Designing a nanobody against a contact-dependent growth inhibition immunity protein

The target was a contact-dependent growth inhibition system immunity protein from Actinomycetes: MTAAPDPRRSVEQLTRSHWPDPPPGATRLVTVAHALRRRPVGELTVEQLRLLIGQRIDLPHLLPLALRVLRADPLAEGDLYPGDLLAAVLRCTAEDWSGCPGAEAEVRELARTSGIRP

The starting nanobody, numbered sequentially along its chain: QVQLQESGGGLEQAGDSLRLSCAASGLTFSTSSMGWFRQAPGKEREFVAYINGDDGRTYYTNSVKGRFTISRDNAKNTVYLQMNSLKPEDTAVYYCARGGNGIYMYLADGIEYWGQGTQVTVSS

Co-folded model of the target and the binder:
Amino acid sequence: MTAAPDPRRSVEQLTRSHWPDPPPGATRLVTVAHALRRRPVGELTVEQLRLLIGQRIDLPHLLPLALRVLRADPLAEGDLYPGDLLAAVLRCTAEDWSGCPGAEAEVRELARTSGIRP
Amino acid sequence: QVQLQESGGGLEQAGDSLRLSCAASGLTFSTSSMGWFRQAPGKEREFVAYINGDDGRTYYTNSVKGRFTISRDNAKNTVYLQMNSLKPEDTAVYYCARGGNGIYMYLADGIEYWGQGTQVTVSS
Repeated sequence: MTAAPDPRRSVEQLTRSHWPDPPPGATRLVTVAHALRRRPVGELTVEQLRLLIGQRIDLPHLLPLALRVLRADPLAEGDLYPGDLLAAVLRCTAEDWSGCPGAEAEVRELARTSGIRP
Repeated sequence: QVQLQESGGGLEQAGDSLRLSCAASGLTFSTSSMGWFRQAPGKEREFVAYINGDDGRTYYTNSVKGRFTISRDNAKNTVYLQMNSLKPEDTAVYYCARGGNGIYMYLADGIEYWGQGTQVTVSS
């Protein structure tokens, strides 16, 4: 397992990828996702982390970070319901897990023992 | 300069209750996220609970949910950990922690300020 990213760095810094400004009329989801890419990943709330993962943004860095949270608190709750972060992580595909050996099995076991579905 | 001082640790029997306190100074307490970590011998320091500074939401590691309660008293600049139904597995040095809002408070390596620790020992 690779080490988790430095939580003082943003997605923009970790990926060295700058998104253009969101277009006029962009949804709030899109606008928020653009803004969150510039925040240090450790400053993200559970909801903000859930949002970025649900949008499949920077999964190679954010999935290991989410696993650290979920190991401690598999029922970590954003704005929707207890365990909504884990549910978002469960919707990731096998390809999304390719950089995190063993992580998919670990997440599925956490979900099983916590009663959380995708 | 931020200083965190824990107190209230001790020797308890399984099933007993104990309340830890952490007095904070040198920071704007009412907006700070505060939390507790613990470290058993030979293990890494692990997250126990935190209370978010902005909205007062509380978060707990799974093994303490329903037994432990974090709270804060802004007038006294103090955060508390009420530990009920103690188990031998709760034996550890408990550390007060202060960090920014967000998932830092789950991560030991993301914490900027630590207390000195208070020992909690639970016999069977």

No experimental measurements were used, so every structure and binding effect here is a computed prediction.

The first design, N101G + Y106R + D109E in the nanobody's CDR3, scored below the starting template. Y106 had rested against the target's V69 and hydrogen-bonded to its D73. Arginine gave up both for target V46, and the nanobody shifted, losing framework hydrogen bonds to target A72. E109 preserved the salt bridge to target R68.

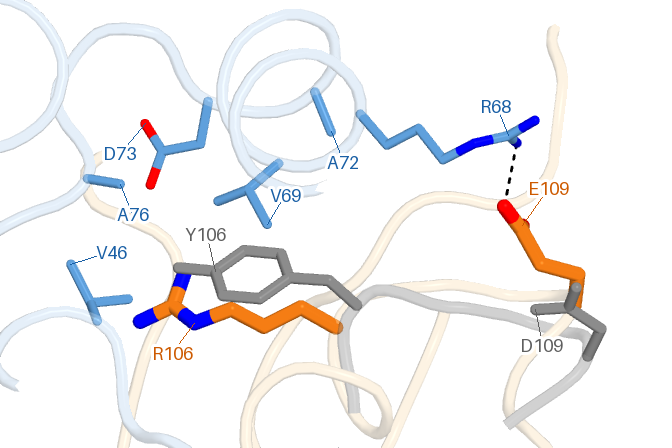
Y106R and D109E near target V46, R68, V69 and D73, with old side chains gray, new ones orange and target residues blue. The close-ups each come from a single predicted structure, whose polar contacts are dashed; the text goes by what most predictions agree on, which may be fewer bonds.

N101G + L107I + D109E was predicted to bind better and became the template. Isoleucine stayed against target R68 but left P7, while the nanobody's Y104 gained contact with target A4 and a hydrogen bond to the P5 backbone. The other two substitutions were shared with the first design, so the difference lay in keeping Y106, introducing I107, or both.

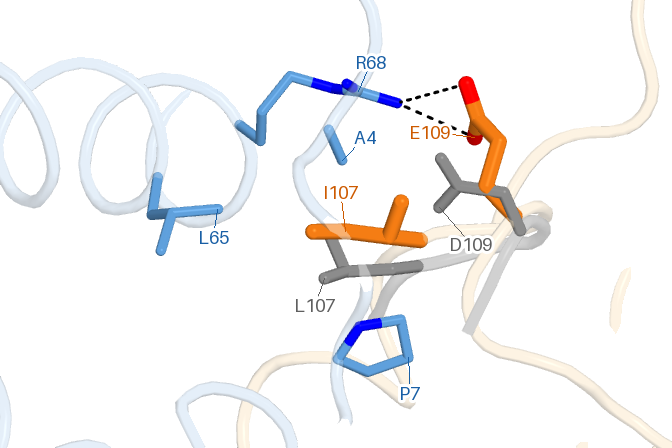
L107I and D109E with target A4, P7, L65 and R68.

G102P + I103V + Y106K scored far below the template and yielded no reliable pose. The nanobody's I103 had filled a hydrophobic patch of target L44, V46, L49, L65 and V69 while making a backbone hydrogen bond to L44. A shorter valine, with a rigid proline next door, may have spoiled that fit.

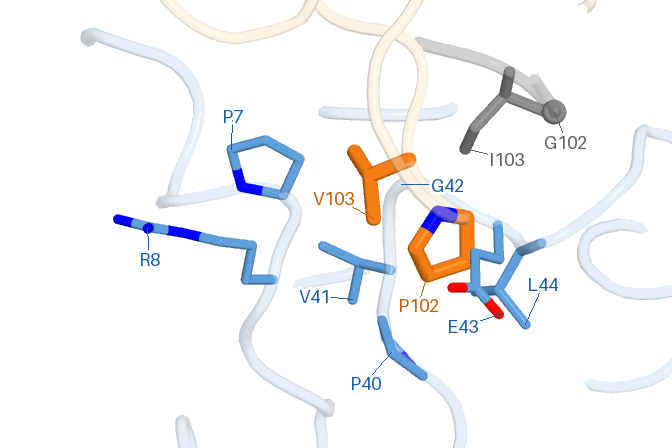
I103V and G102P laid onto the earlier pose, near target V41, G42, E43 and L44.

Y59H + Y104S + Y106L was predicted to destabilize the complex greatly. In CDR2, histidine only grazed target V46, where tyrosine had packed. Serine hydrogen-bonded to target G42 but lost the ring's contacts with A4, P7, V41 and L65, and leucine could not replace the hydrogen bond to target D73. Shrinking these aromatics together probably left too much surface uncovered.

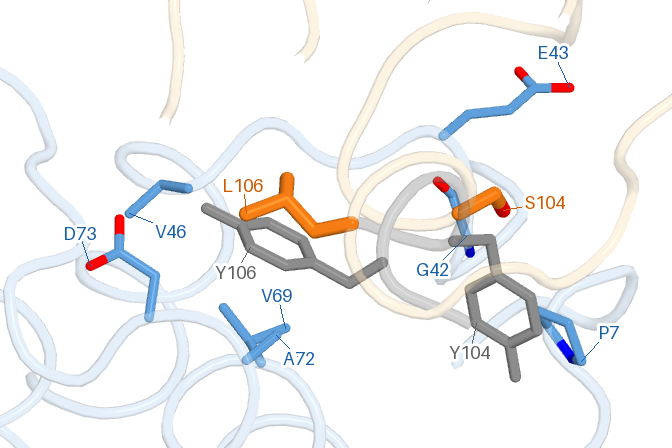
Y104S and Y106L with target P7, G42, V69 and D73.

With Y59T + G102R + I107F, predicted binding was much worse, and no pose could be trusted. The nanobody's G102 had skimmed the target stretch from G42 to T45, where there may be little room for arginine. The substitutions also disturbed positions that had leaned on target V46 and R68.

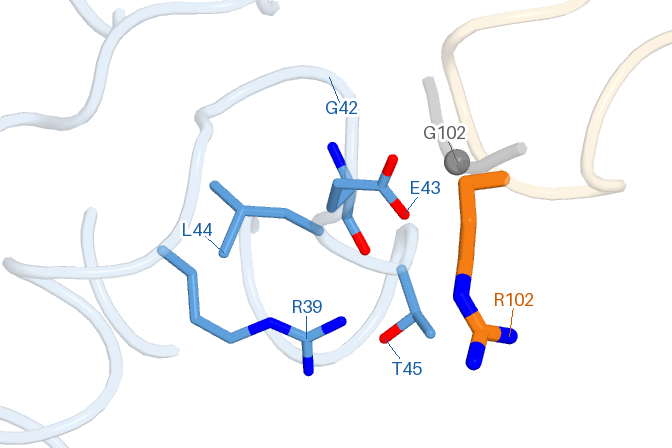
G102R beside target R39, G42, E43, L44 and T45.

Y106M + G110Y scored well below the template. Methionine kept contact with target V69 but had no hydroxyl to offer D73. Tyrosine gave the previously idle position 110 contacts with target A4 and L65, yet the nanobody's Y104 lost its hold on target A4 and P5, suggesting that the rings competed for space.

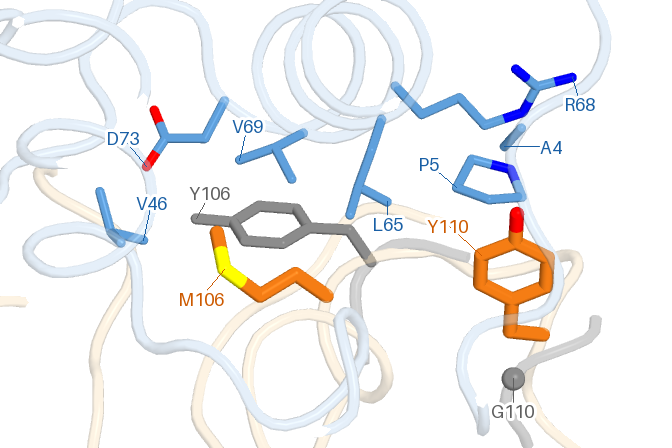
Y106M and G110Y with target A4, P5, L65, V69 and D73.

Y104I + Y106W + E109W was predicted to bind far worse. The nanobody moved, and I104 entered the hydrophobic patch that I103 had occupied. W106 found no steady partner, while W109 traded the salt bridge with target R68 for contacts around A4, P5 and P7. The new packing apparently did not repay the lost polar interactions.

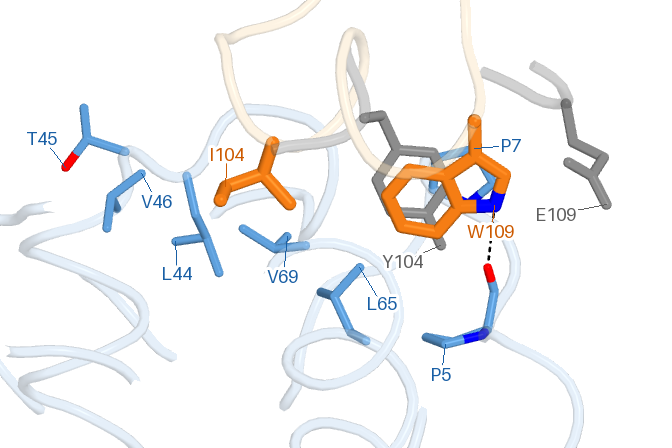
Y104I and E109W with target P5, P7, L44, V46 and L65.

I103L + Y106M + G110Y was predicted to stabilize the complex and became the template. Leucine nestled against target L44, L49 and L65, with backbone hydrogen bonds to both G42 and L44. In a shifted pose, M106 took over target V46, and Y110 covered A4, P7 and L65 while hydrogen-bonding to the P5 backbone. Framework T61 and N62 gained hydrogen bonds to target D73, though the nanobody's R57 lost its salt bridge to D79.

Only I103L separated this design from Y106M + G110Y, so leucine made the difference in this setting. Its branch lies farther from the backbone than isoleucine's, which may have let the loop settle where both new side chains fitted.

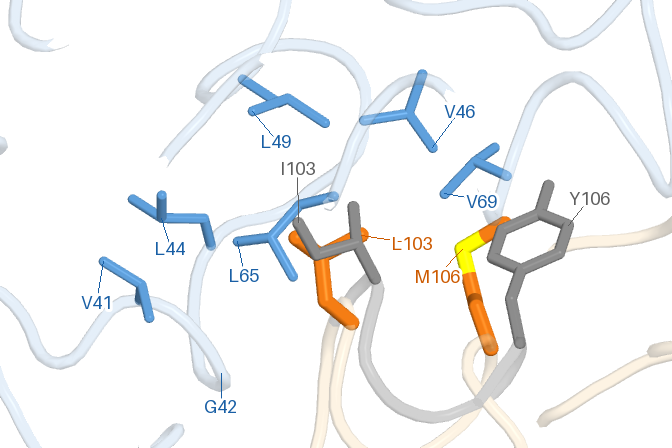
I103L and Y106M with target G42, L44, V46, L49 and L65.

Y104F + E109D, though chemically conservative, scored far below the new template. Phenylalanine still touched target P7 and G42 but lost the backbone hydrogen bond to G42. The shorter aspartate kept the salt bridge to target R68 without packing against it, and the nanobody's I107 slipped off target L65. These modest losses did not fully explain so large a drop.

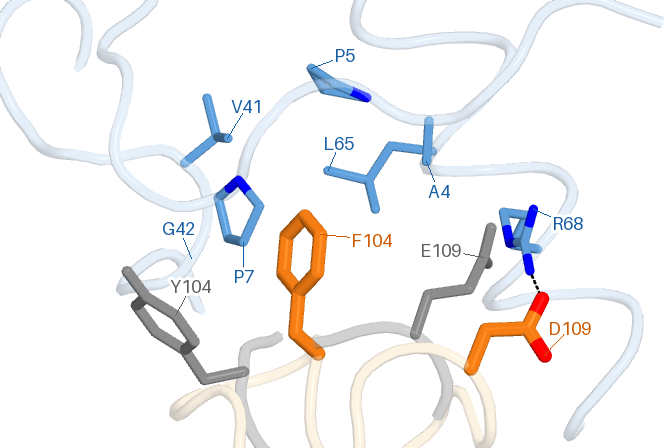
Y104F and E109D with target P7, V41, G42, L65 and R68.

Predicted binding was also much worse for G102P + I107F. Proline pressed on target E43, L44 and T45, and phenylalanine kept target L65 and R68 but lost V69. The pose changed and the framework hydrogen bonds to target D73 disappeared, perhaps because the stiffer, bulkier loop no longer sat the same way.

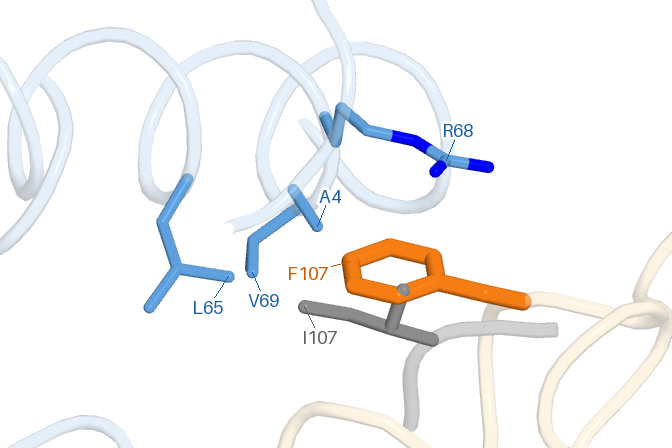
I107F with target A4, L65, R68 and V69.

Y104F + I107V + Y110H was predicted to destabilize the complex severely, leaving no dependable pose. Positions 107 and 110 had both packed against target L65, and smaller side chains may have uncovered it. Histidine might also have fallen short of the target P5 backbone.

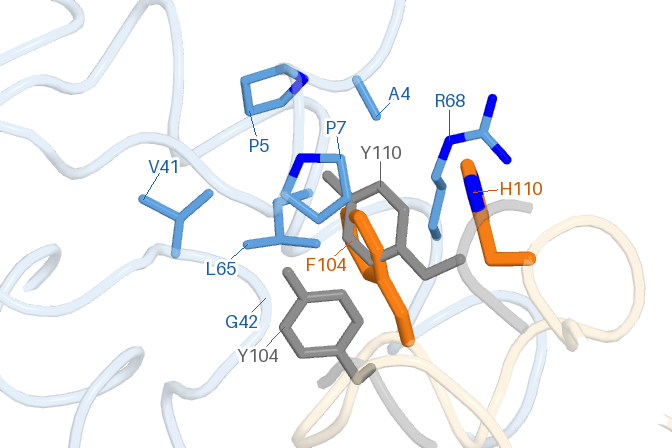
Y104F and Y110H with target A4, P5, P7, G42 and L65.

Y59E + I107E scored far below the template, again without a credible pose. The nanobody's Y59 had packed on target V46 and hydrogen-bonded to the E77 backbone, while I107 had lain against target L65, R68 and V69. Charges probably suited these largely nonpolar contacts poorly, and E59 risked repulsion from target E77.

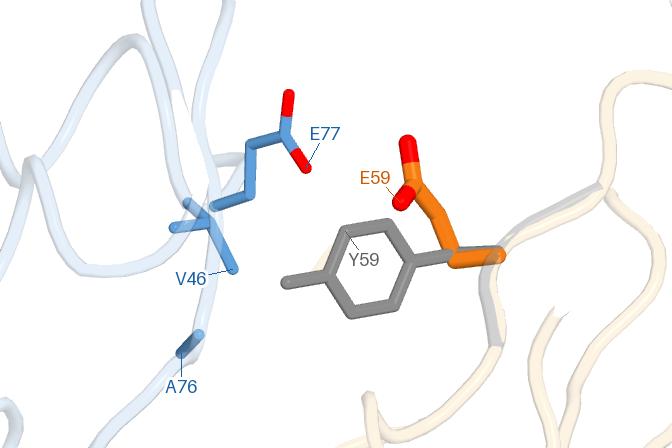
Y59E laid onto the earlier pose, near target V46, A76 and E77.

For G102F + L103I + Y104L, the prediction was much worse binding and an unresolved pose. These substitutions rebuilt the segment that paired with the backbone of target G42 and L44. They added bulk at 102 and restored the isoleucine that had fared badly alongside M106 and Y110.

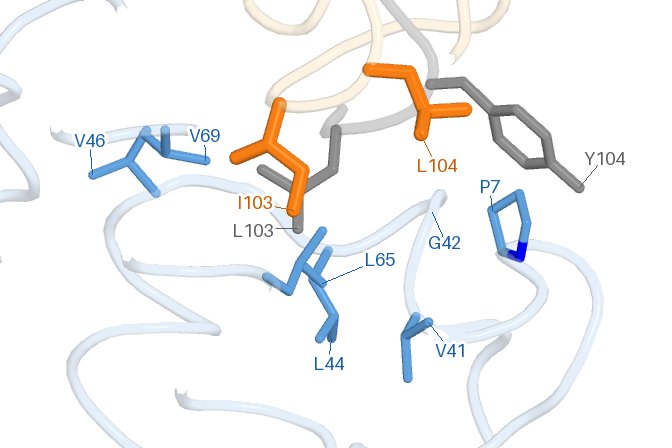
L103I and Y104L with target P7, G42, L44, V46 and L65.

S33A + Y104N was predicted to bind better and became the template. Position 33, in CDR1, had no steady target contact before or after. Asparagine gave up target P7 and E43 but kept the backbone hydrogen bond to G42 and added another through its side chain, while the nanobody's Y110 gained contact with G42. Serine had bonded similarly in a design that scored poorly, so a small polar residue here may help only when Y110 covers the vacated surface. A contribution from S33A could not be excluded.

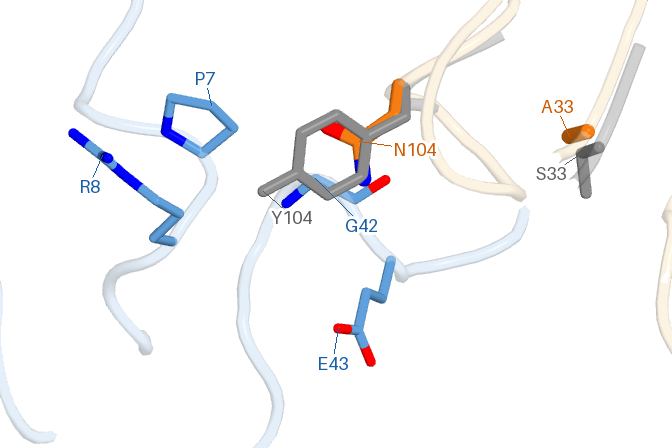
Y104N and S33A, with target P7, R8, G42 and E43.

G102K + I107E scored far below this template and could not be placed with confidence. Lysine may have crowded the target backbone around G42 to L44. Glutamate could in principle have paired with target R68, but it removed a hydrophobic partner for L65.

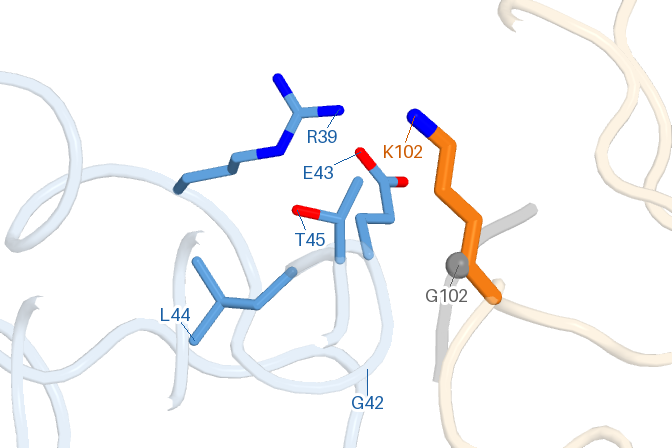
G102K beside target R39, G42, E43, L44 and T45.

G101L + L103M + Y110W was predicted to destabilize the complex markedly. L101 only brushed target E43, and tryptophan extended the contacts of position 110 to target P5 and V41. Methionine, however, lost the hydrophobic patch and both backbone hydrogen bonds of L103, and the nanobody's N104 loosened from target G42. Losing that anchor was the likeliest cause.

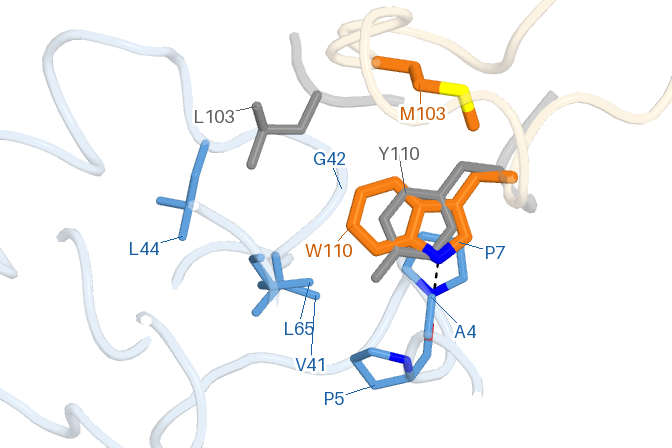
Y110W and L103M with target A4, P5, P7, G42, L44 and L65.

The best design carried S33A + N101G + I103L + Y104N + Y106M + L107I + D109E + G110Y. It scored far above the start, with a confidently predicted interface.

Its sequence was: QVQLQESGGGLEQAGDSLRLSCAASGLTFSTSAMGWFRQAPGKEREFVAYINGDDGRTYYTNSVKGRFTISRDNAKNTVYLQMNSLKPEDTAVYYCARGGGGLNMMIAEYIEYWGQGTQVTVSS

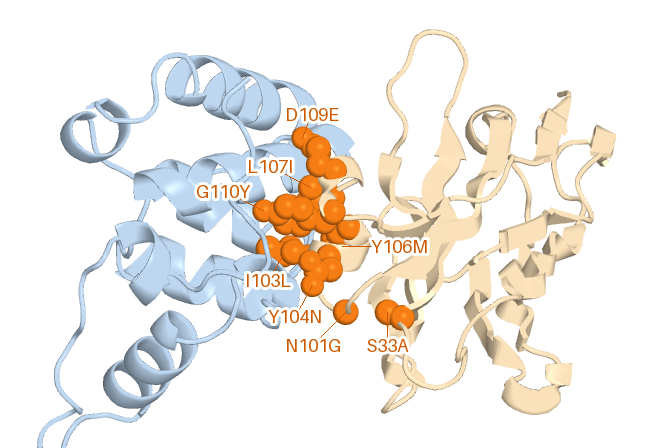
The final complex, with the target pale blue, the nanobody pale orange and side chains that differ from the start as orange spheres.

Against this target, the predictions favored a CDR3 anchored by leucine at 103, filling the target's L44, L49 and L65 patch and pairing with its G42 and L44 backbone. Around that anchor they favored asparagine at 104 for target G42, methionine at 106 for V46, isoleucine at 107 for L65 and R68, glutamate at 109 for R68, and tyrosine at 110 for A4, P5 and P7. Outside CDR3, the nanobody's Y59 met target V46 and E77, its polar T61 and N62 bonded to D73, and its K65 paired with E77.

The predictions disfavored replacing the nanobody's G102 or Y59, putting a charge or a ring at 107, and combining M106 and Y110 with isoleucine at 103. Since substitutions always came in groups, most of these preferences describe combinations rather than single residues.